# Fitting an antibody to the helices of a hemerythrin

A tryptophan sits among leucines, histidines and a tyrosine on the helical face of our target, a hemerythrin family protein from Undibacterium. The binder is an antibody Fv.

Target sequence: MDFFQWDDGLSVGNRMIDRDHLELLTLVNELHAASEQGLGDQIIVKTLQTLFAYTQEHFQREELLMEHIHYPELEQHRAQHQKLIAQVVLLQDAMTRGRGEVASSTAELLRYWLIHHIKRTDKKLALAIAAAGLAEL

Starting Fv: VH: EVQLQQSGPELVRPGASMKISCKASGYTDTYGDMNWVKQSHGKNLEWIGLILLTTSVASYNQKFKGKATLTVDKSSSTAYMELLSLTSEDSAVYYCARENGFFDFEYDELYWGQGTTLTVSS VL: QAVVTQESALTTSPGETVTLTCRSSTGAITGDNNLNWVQEKPDHLFTGLIGGIINRVPGVPARFSGSLIGDKAALTITGAQTEDEAIYFCALWLGSYWVFGGGTKLTVL

Structure prediction before any mutation:
Amino acid sequence: MDFFQWDDGLSVGNRMIDRDHLELLTLVNELHAASEQGLGDQIIVKTLQTLFAYTQEHFQREELLMEHIHYPELEQHRAQHQKLIAQVVLLQDAMTRGRGEVASSTAELLRYWLIHHIKRTDKKLALAIAAAGLAEL
Amino acid sequence: EVQLQQSGPELVRPGASMKISCKASGYTDTYGDMNWVKQSHGKNLEWIGLILLTTSVASYNQKFKGKATLTVDKSSSTAYMELLSLTSEDSAVYYCARENGFFDFEYDELYWGQGTTLTVSS
Amino acid sequence: QAVVTQESALTTSPGETVTLTCRSSTGAITGDNNLNWVQEKPDHLFTGLIGGIINRVPGVPARFSGSLIGDKAALTITGAQTEDEAIYFCALWLGSYWVFGGGTKLTVL
């Protein structure tokens, strides 16, 4: 059974956002598996780099949409993104410096963060996108 | 209702090391960070660094690299700062400070410990 | 090196409105920044007042409010009281570190 399992309760009802969240979930599972299987620091660092790049791309897609629709909670939503980015930067630096042992706790952080971000903030954004007539993005 | 309880005041000799503790209670999750701040007598506040509470990864102000070492014990909810090779310039009040909850960003406030006075005798 | 600048001292009277400001050398303070206002009272008593620029901490009196004024963050005390005599710091999160202002000593006469 995967470390991070998708269920329909995580859907926000927006195809682009849900696809990004599913890919992020997949990458979190890969990071966790790399740690649990002891695949070595180089593989763990590469996996986190891929996850981090995709996370930044996902956040950029959401923030551009929020700017486009003049989303009233843009600043609060971006602040959540910035808080996670700050932690992941420090974790990536630590793993690059040989602290690969933090990969499992990093996967736990990312699972926790993604679940709560989806349920608390991304569902609101998806409703606002739909109300602006952009549900097909 | 986050509360941060620091260890008591210390008087130490130059060249010694000392460790300040900061015990946290009342916070809603463990995914935050703990910050450490120096207040010199009559001076501005200086950020020393932070430690991520779940991973124990620390990040430091360049001025304090080699001076301070940050650790955390999750089982006791206690963060530590060790100060090395103490001189009279290290005499100050030291604070721990932490935001409440990863997703309580509505306030984004720092909760402060009561401070730990360090006096390095000459 | 980022510098956060505050007024060194301000004087007000009970019942008056006073505004403290906080400016960053890195550019305008915007809604994307995390900025805190913190009150220091005698014997190193620090109390958070405002987080996220505008959000009053629960239990903080309603006379305290946070805002943006032009490129600066501001703390406004509407109807100042004698117990508001304190030092007020702003703390700005710059993505990976905090920078503190030099503090404003507020005197209430």

All structures here are modelled, and every verdict on binding comes from a predicted score for the interface, with nothing measured.

H: and L: mark the antibody's heavy and light chains, each numbered sequentially. Residues without a prefix, such as that tryptophan, W113, belong to the target. Each candidate is made from the parent, the best design so far, and compared with it.

## 1. Positions H:52 and L:32

What follows from L to I at position H:52 and D to S at position L:32? The leucine rests against Q87, L90 and L91, while the aspartate lies near the similarly charged E75.

Computed binding goes up, and this candidate becomes the parent. Isoleucine keeps the same partners, and serine just brushes Q82. H:D33 gains a hydrogen bond to Q87, while H:D108 loses its salt bridge to K83. Relief of charge repulsion is a plausible reason, though the changes are not separated.

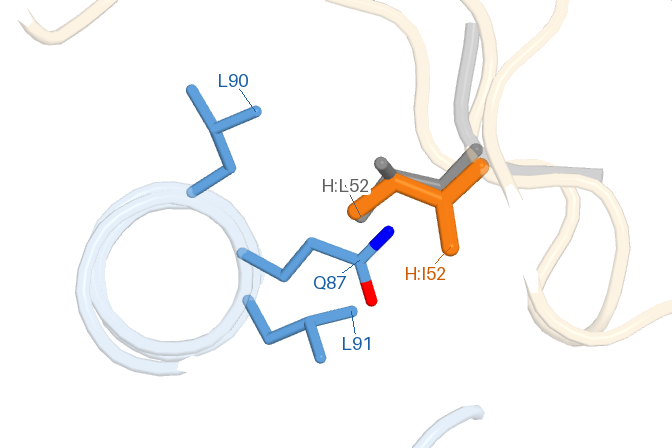
L to I at position H:52 beside Q87, L90 and L91, with the old side chain gray, the new one orange and target residues blue. Dashes in these pictures mark polar contacts in a single prediction; the description keeps to bonds found in a majority of the models.

## 2. Positions H:55 and H:102

How does T to Y at position H:55 combine with F to L at position H:102? The threonine touches L91 and S105. The phenylalanine contacts K83, Q87, L109 and W113, and its backbone hydrogen-bonds to K83.

The pair is far inferior by the score. The model finds no reliable placement, so there are no new contacts to read. Crowding by tyrosine or loss of the phenylalanine ring could be responsible.

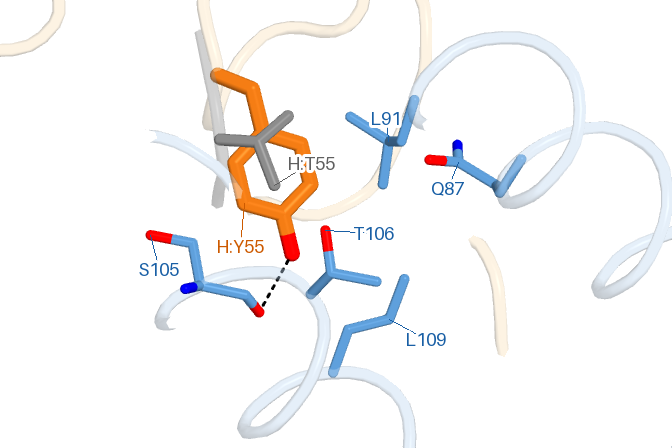
T to Y at position H:55, shown with L91, S105, T106 and L109.

## 3. Positions L:32 and L:95

What about S to L at position L:32 with G to R at position L:95? The old residues only graze Q82 and A86, respectively.

Computed binding holds about level, and the parent stays. Leucine reaches R78, A79 and Q82, while arginine still hardly meets A86. Extra contact need not bring a gain.

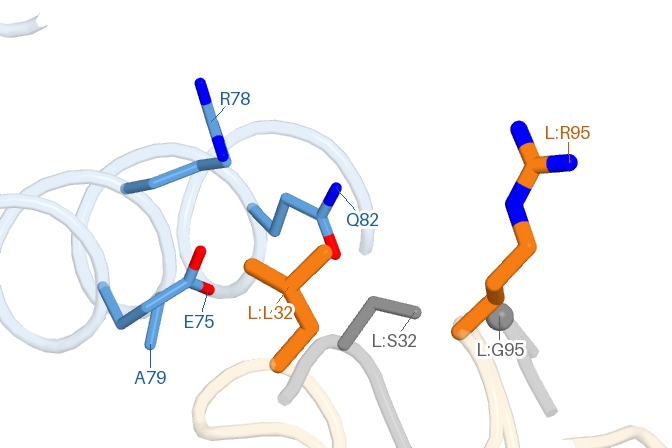
S to L at position L:32 and G to R at position L:95, with E75, R78, A79 and Q82.

## 4. Positions H:55 and H:57

What comes of T to W at position H:55 and V to W at position H:57? The threonine meets L91 and S105, and the valine lies against L91, A94 and V102.

Computed binding goes down sharply, and the docking is too uncertain to interpret. Two large rings probably overfill a space where short side chains already reach the helices.

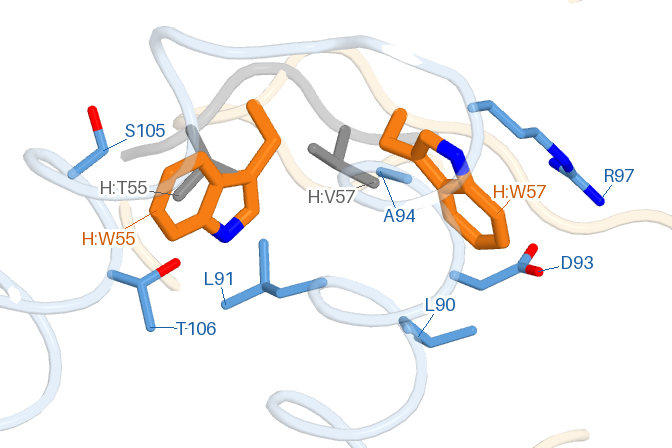
T to W at position H:55 and V to W at position H:57, near L90, L91, A94 and S105.

## 5. Positions H:102 and L:32

Where do F to W at position H:102 and S to L at position L:32 lead? The phenylalanine touches K83, Q87, L109 and W113, and the serine skims Q82.

By the score, little separates this candidate from the parent, which remains. Tryptophan keeps Q87, L109 and W113 but loses K83, including the backbone hydrogen bond. Leucine meets R78 and A79. The larger ring seems to be accommodated.

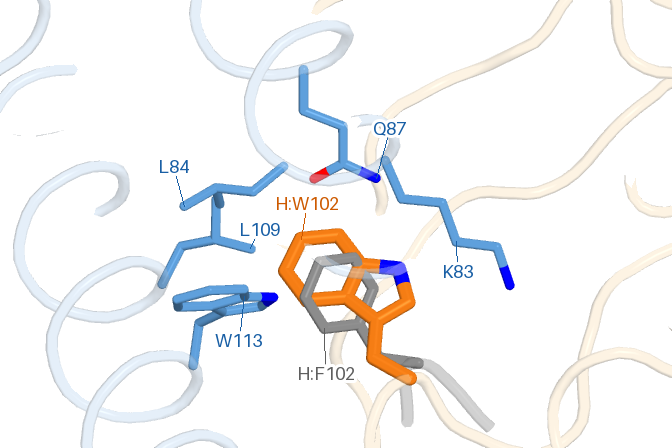
F to W at position H:102 among K83, L84, Q87, L109 and W113.

## 6. Position H:31

What does Y to K at position H:31 do alone? The tyrosine lies against L109 and Y112.

This candidate is inferior by the score. Lysine keeps only Y112, and H:F103 trades H116 for L109. A flexible, charged chain is probably a poor substitute for a ring on this hydrophobic patch.

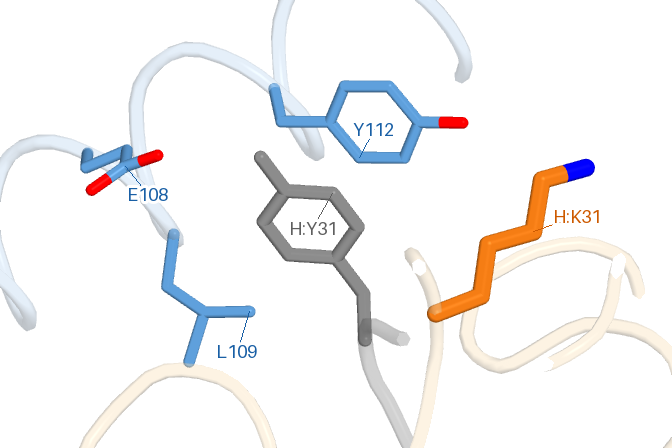
Y to K at position H:31 beside E108, L109 and Y112.

## 7. Position H:52

How does I to Q at position H:52 fare? The isoleucine contacts Q87, L90 and L91.

Computed binding scarcely moves, so isoleucine stays. Glutamine keeps all three partners and hydrogen-bonds to both the side chain and backbone of Q87. Those bonds may merely repay the cost of removing water from a polar group.

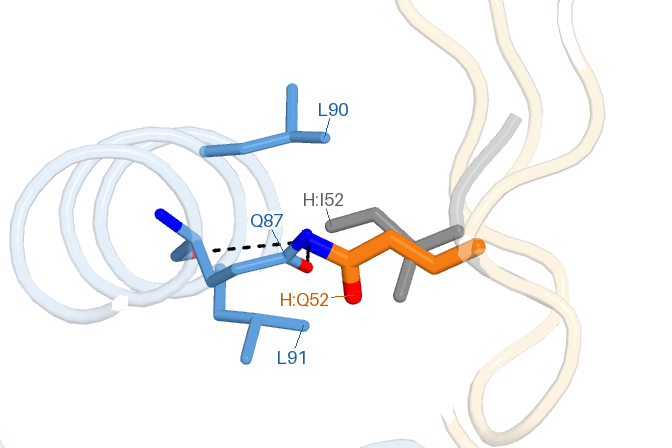
I to Q at position H:52 against Q87, L90 and L91.

## 8. Positions H:55 and L:31

What happens with T to V at position H:55 and G to L at position L:31? The threonine sits on L91 and S105, while the glycine is at the fringe of E75.

The candidate is superior by the score, and both changes carry forward. Valine keeps threonine's partners, and leucine reaches Q76. L:S32 now meets E75, though H:V57 loses V102. Valine swaps a hydroxyl for a methyl without adding bulk, which may suit L91, but either change could explain the gain.

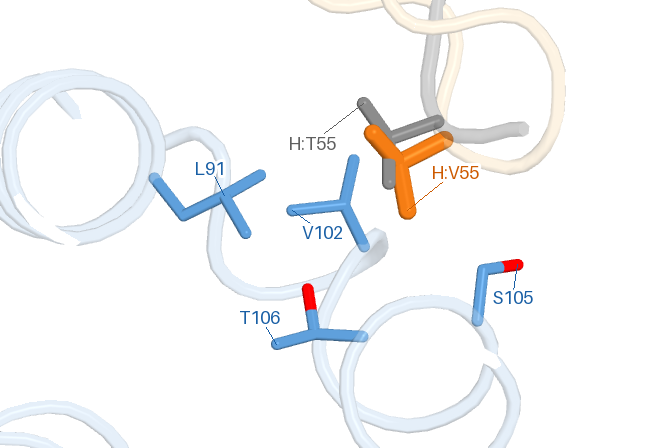
T to V at position H:55, with L91, V102, S105 and T106.

## 9. Position L:93

What is the effect of W to Y at position L:93? The tryptophan has no consistent partner on the target.

Computed binding goes up, giving a new parent. Tyrosine only brushes K83 and A86, but H:V57 regains V102 and L:S96 meets L90. The benefit may be indirect, with a smaller ring letting the loops settle.

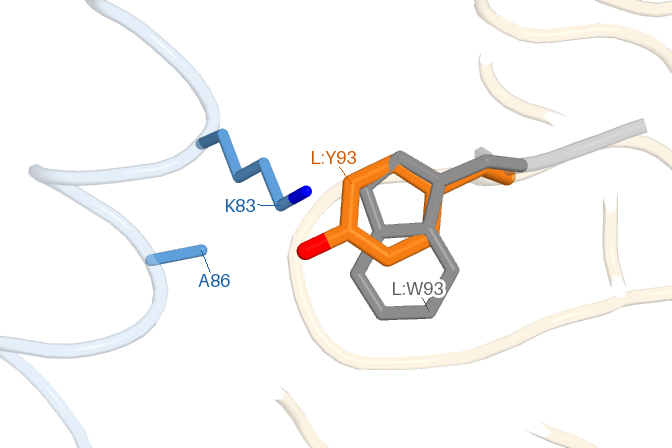
W to Y at position L:93 near K83 and A86.

## 10. Positions H:59 and H:103

How do S to D at position H:59 and F to W at position H:103 perform? The serine touches L90, and the phenylalanine nestles among Q80, Y112, W113, H116 and H117.

Computed binding goes down. Aspartate stays on L90, while tryptophan contacts K83, L84 and W113, abandoning the rest of the aromatic cluster. H:F102 also loses its backbone bond to K83. Either the displaced ring or a charge beside leucine could be costly.

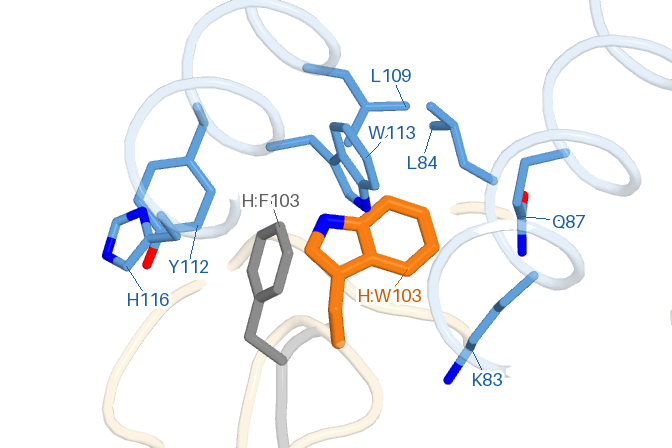
F to W at position H:103, shown with K83, L84, Y112, W113 and H116.

## 11. Positions H:31 and H:33

What results from Y to W at position H:31 and D to T at position H:33? The tyrosine covers L109 and Y112, and the aspartate hydrogen-bonds to Q87.

The score is much the same, and neither change is kept. Tryptophan contacts L91, S105 and L109, with a backbone hydrogen bond to Q87, which threonine hardly reaches. Both it and H:D29 lose Y112. Gains and losses appear to cancel.

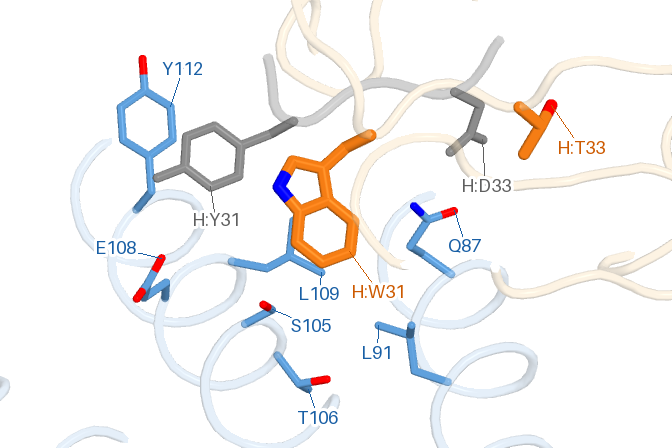
Y to W at position H:31 and D to T at position H:33, with Q87, L91, S105, L109 and Y112.

## 12. Positions H:54 and H:105

What do T to S at position H:54 and F to P at position H:105 bring? The threonine grazes S105, and the phenylalanine leans on Q80.

Superior by the score, this candidate takes over as parent. Serine lightly touches S105 and L109, and proline only skims Q80. These contacts do not explain the gain, although proline might stiffen the loop carrying H:F102 and H:F103.

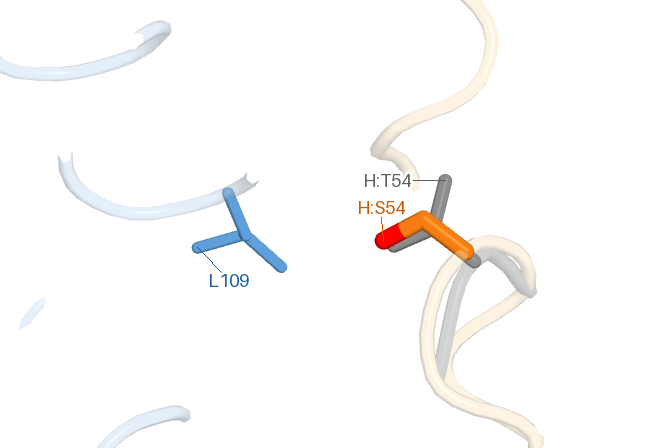
T to S at position H:54 beside L109.

## 13. Positions H:52 and L:96

What if we pair I to L at position H:52 with S to V at position L:96? The isoleucine meets Q87, L90 and L91, and the serine meets L90.

Computed binding is essentially unchanged, as is the parent. Leucine keeps the same partners and valine adds A86 and Q87, while H:V55 loses V102. Leucine's apparent tolerance suggests that the first candidate owed more to removing L:D32.

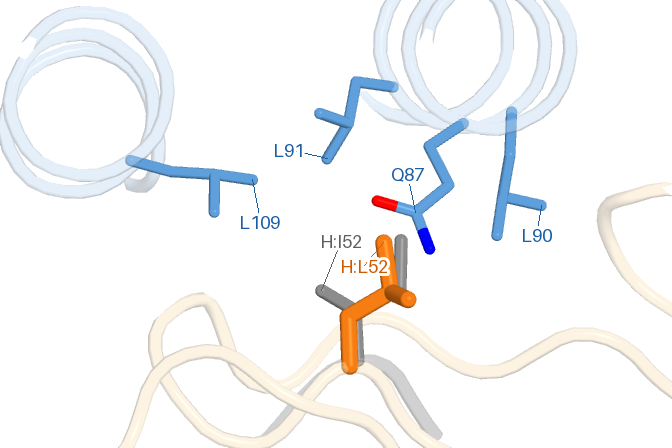
I to L at position H:52, with Q87, L90, L91 and L109.

## 14. Positions H:33 and L:31

How does the interface respond to D to H at position H:33 and L to H at position L:31? The aspartate hydrogen-bonds to Q87, and the leucine rests on E75.

The result is inferior by the score. H:H33 retains a bond to Q87, but L:H31 makes only glancing contact with E75 and Q76. L:S32 loses E75 and R78, and H:I52 loses L90. This loosening may outweigh a restored salt bridge between H:D108 and K83.

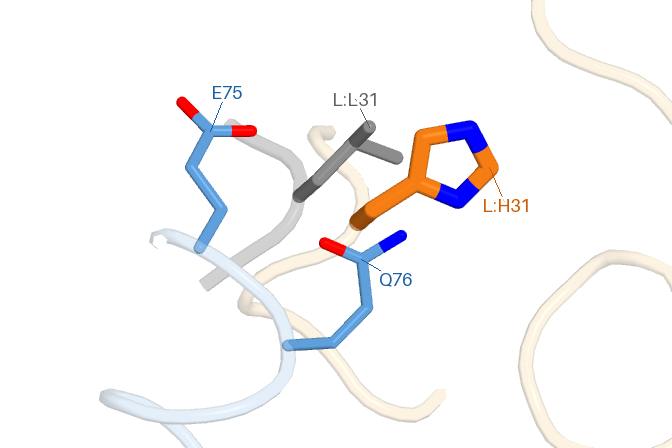
L to H at position L:31 near E75 and Q76.

## 15. Position H:102

What does F to L at position H:102 do by itself? The phenylalanine contacts K83, Q87, L109 and W113.

Computed binding stays about even, and phenylalanine is retained. Leucine lies against L109, Y112 and W113, so a ring seems optional here. That points toward tyrosine at H:55 as the trouble in the second candidate, though the parent has since changed.

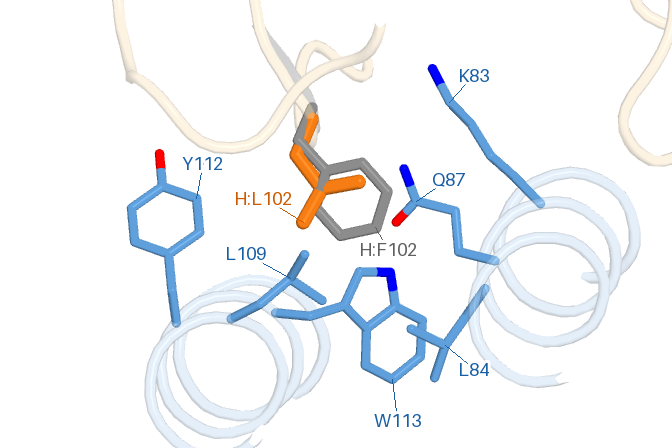
F to L at position H:102 among K83, Q87, L109, Y112 and W113.

## The resulting design

The best design is candidate 12, which carries H:I52, H:S54, H:V55, H:P105, L:L31, L:S32 and L:Y93. It is far superior to the start by the score, and its interface is predicted with confidence.

Final Fv: VH: EVQLQQSGPELVRPGASMKISCKASGYTDTYGDMNWVKQSHGKNLEWIGLIILSVSVASYNQKFKGKATLTVDKSSSTAYMELLSLTSEDSAVYYCARENGFFDPEYDELYWGQGTTLTVSS VL: QAVVTQESALTTSPGETVTLTCRSSTGAITLSNNLNWVQEKPDHLFTGLIGGIINRVPGVPARFSGSLIGDKAALTITGAQTEDEAIYFCALYLGSYWVFGGGTKLTVL

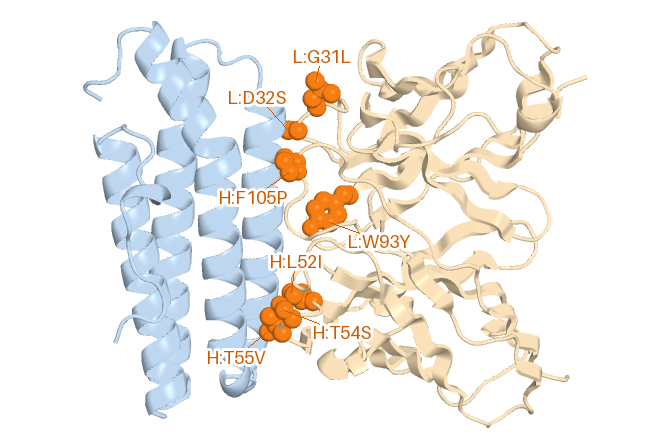
The final complex, with the target pale blue, the binder pale orange and side chains that differ from the start as orange spheres.

## What this target wants

The predictions favor hydrophobic cover around L109, Y112 and W113. H:F103 fits the aromatic cluster, H:31 does better with a ring than with lysine, and H:102 accepts phenylalanine, leucine or tryptophan. Around L90, L91 and V102, they favor compact side chains such as valine at H:55 and H:57, while H:52 tolerates isoleucine, leucine or glutamine.

Polar contacts complete the modelled interface: H:D29 with Y112, H:D33 with Q87, H:E99 with K83 and L:S32 with E75. Tyrosine is favored over tryptophan at L:93, and leucine at L:31, serine at H:54 and proline at H:105 are worth keeping, though each arrived in a pair.

The predictions argue against large rings at H:55 and, less firmly, an acid facing E75. The paired changes at H:59 and H:103, and the two histidines at H:33 and L:31, are also best avoided.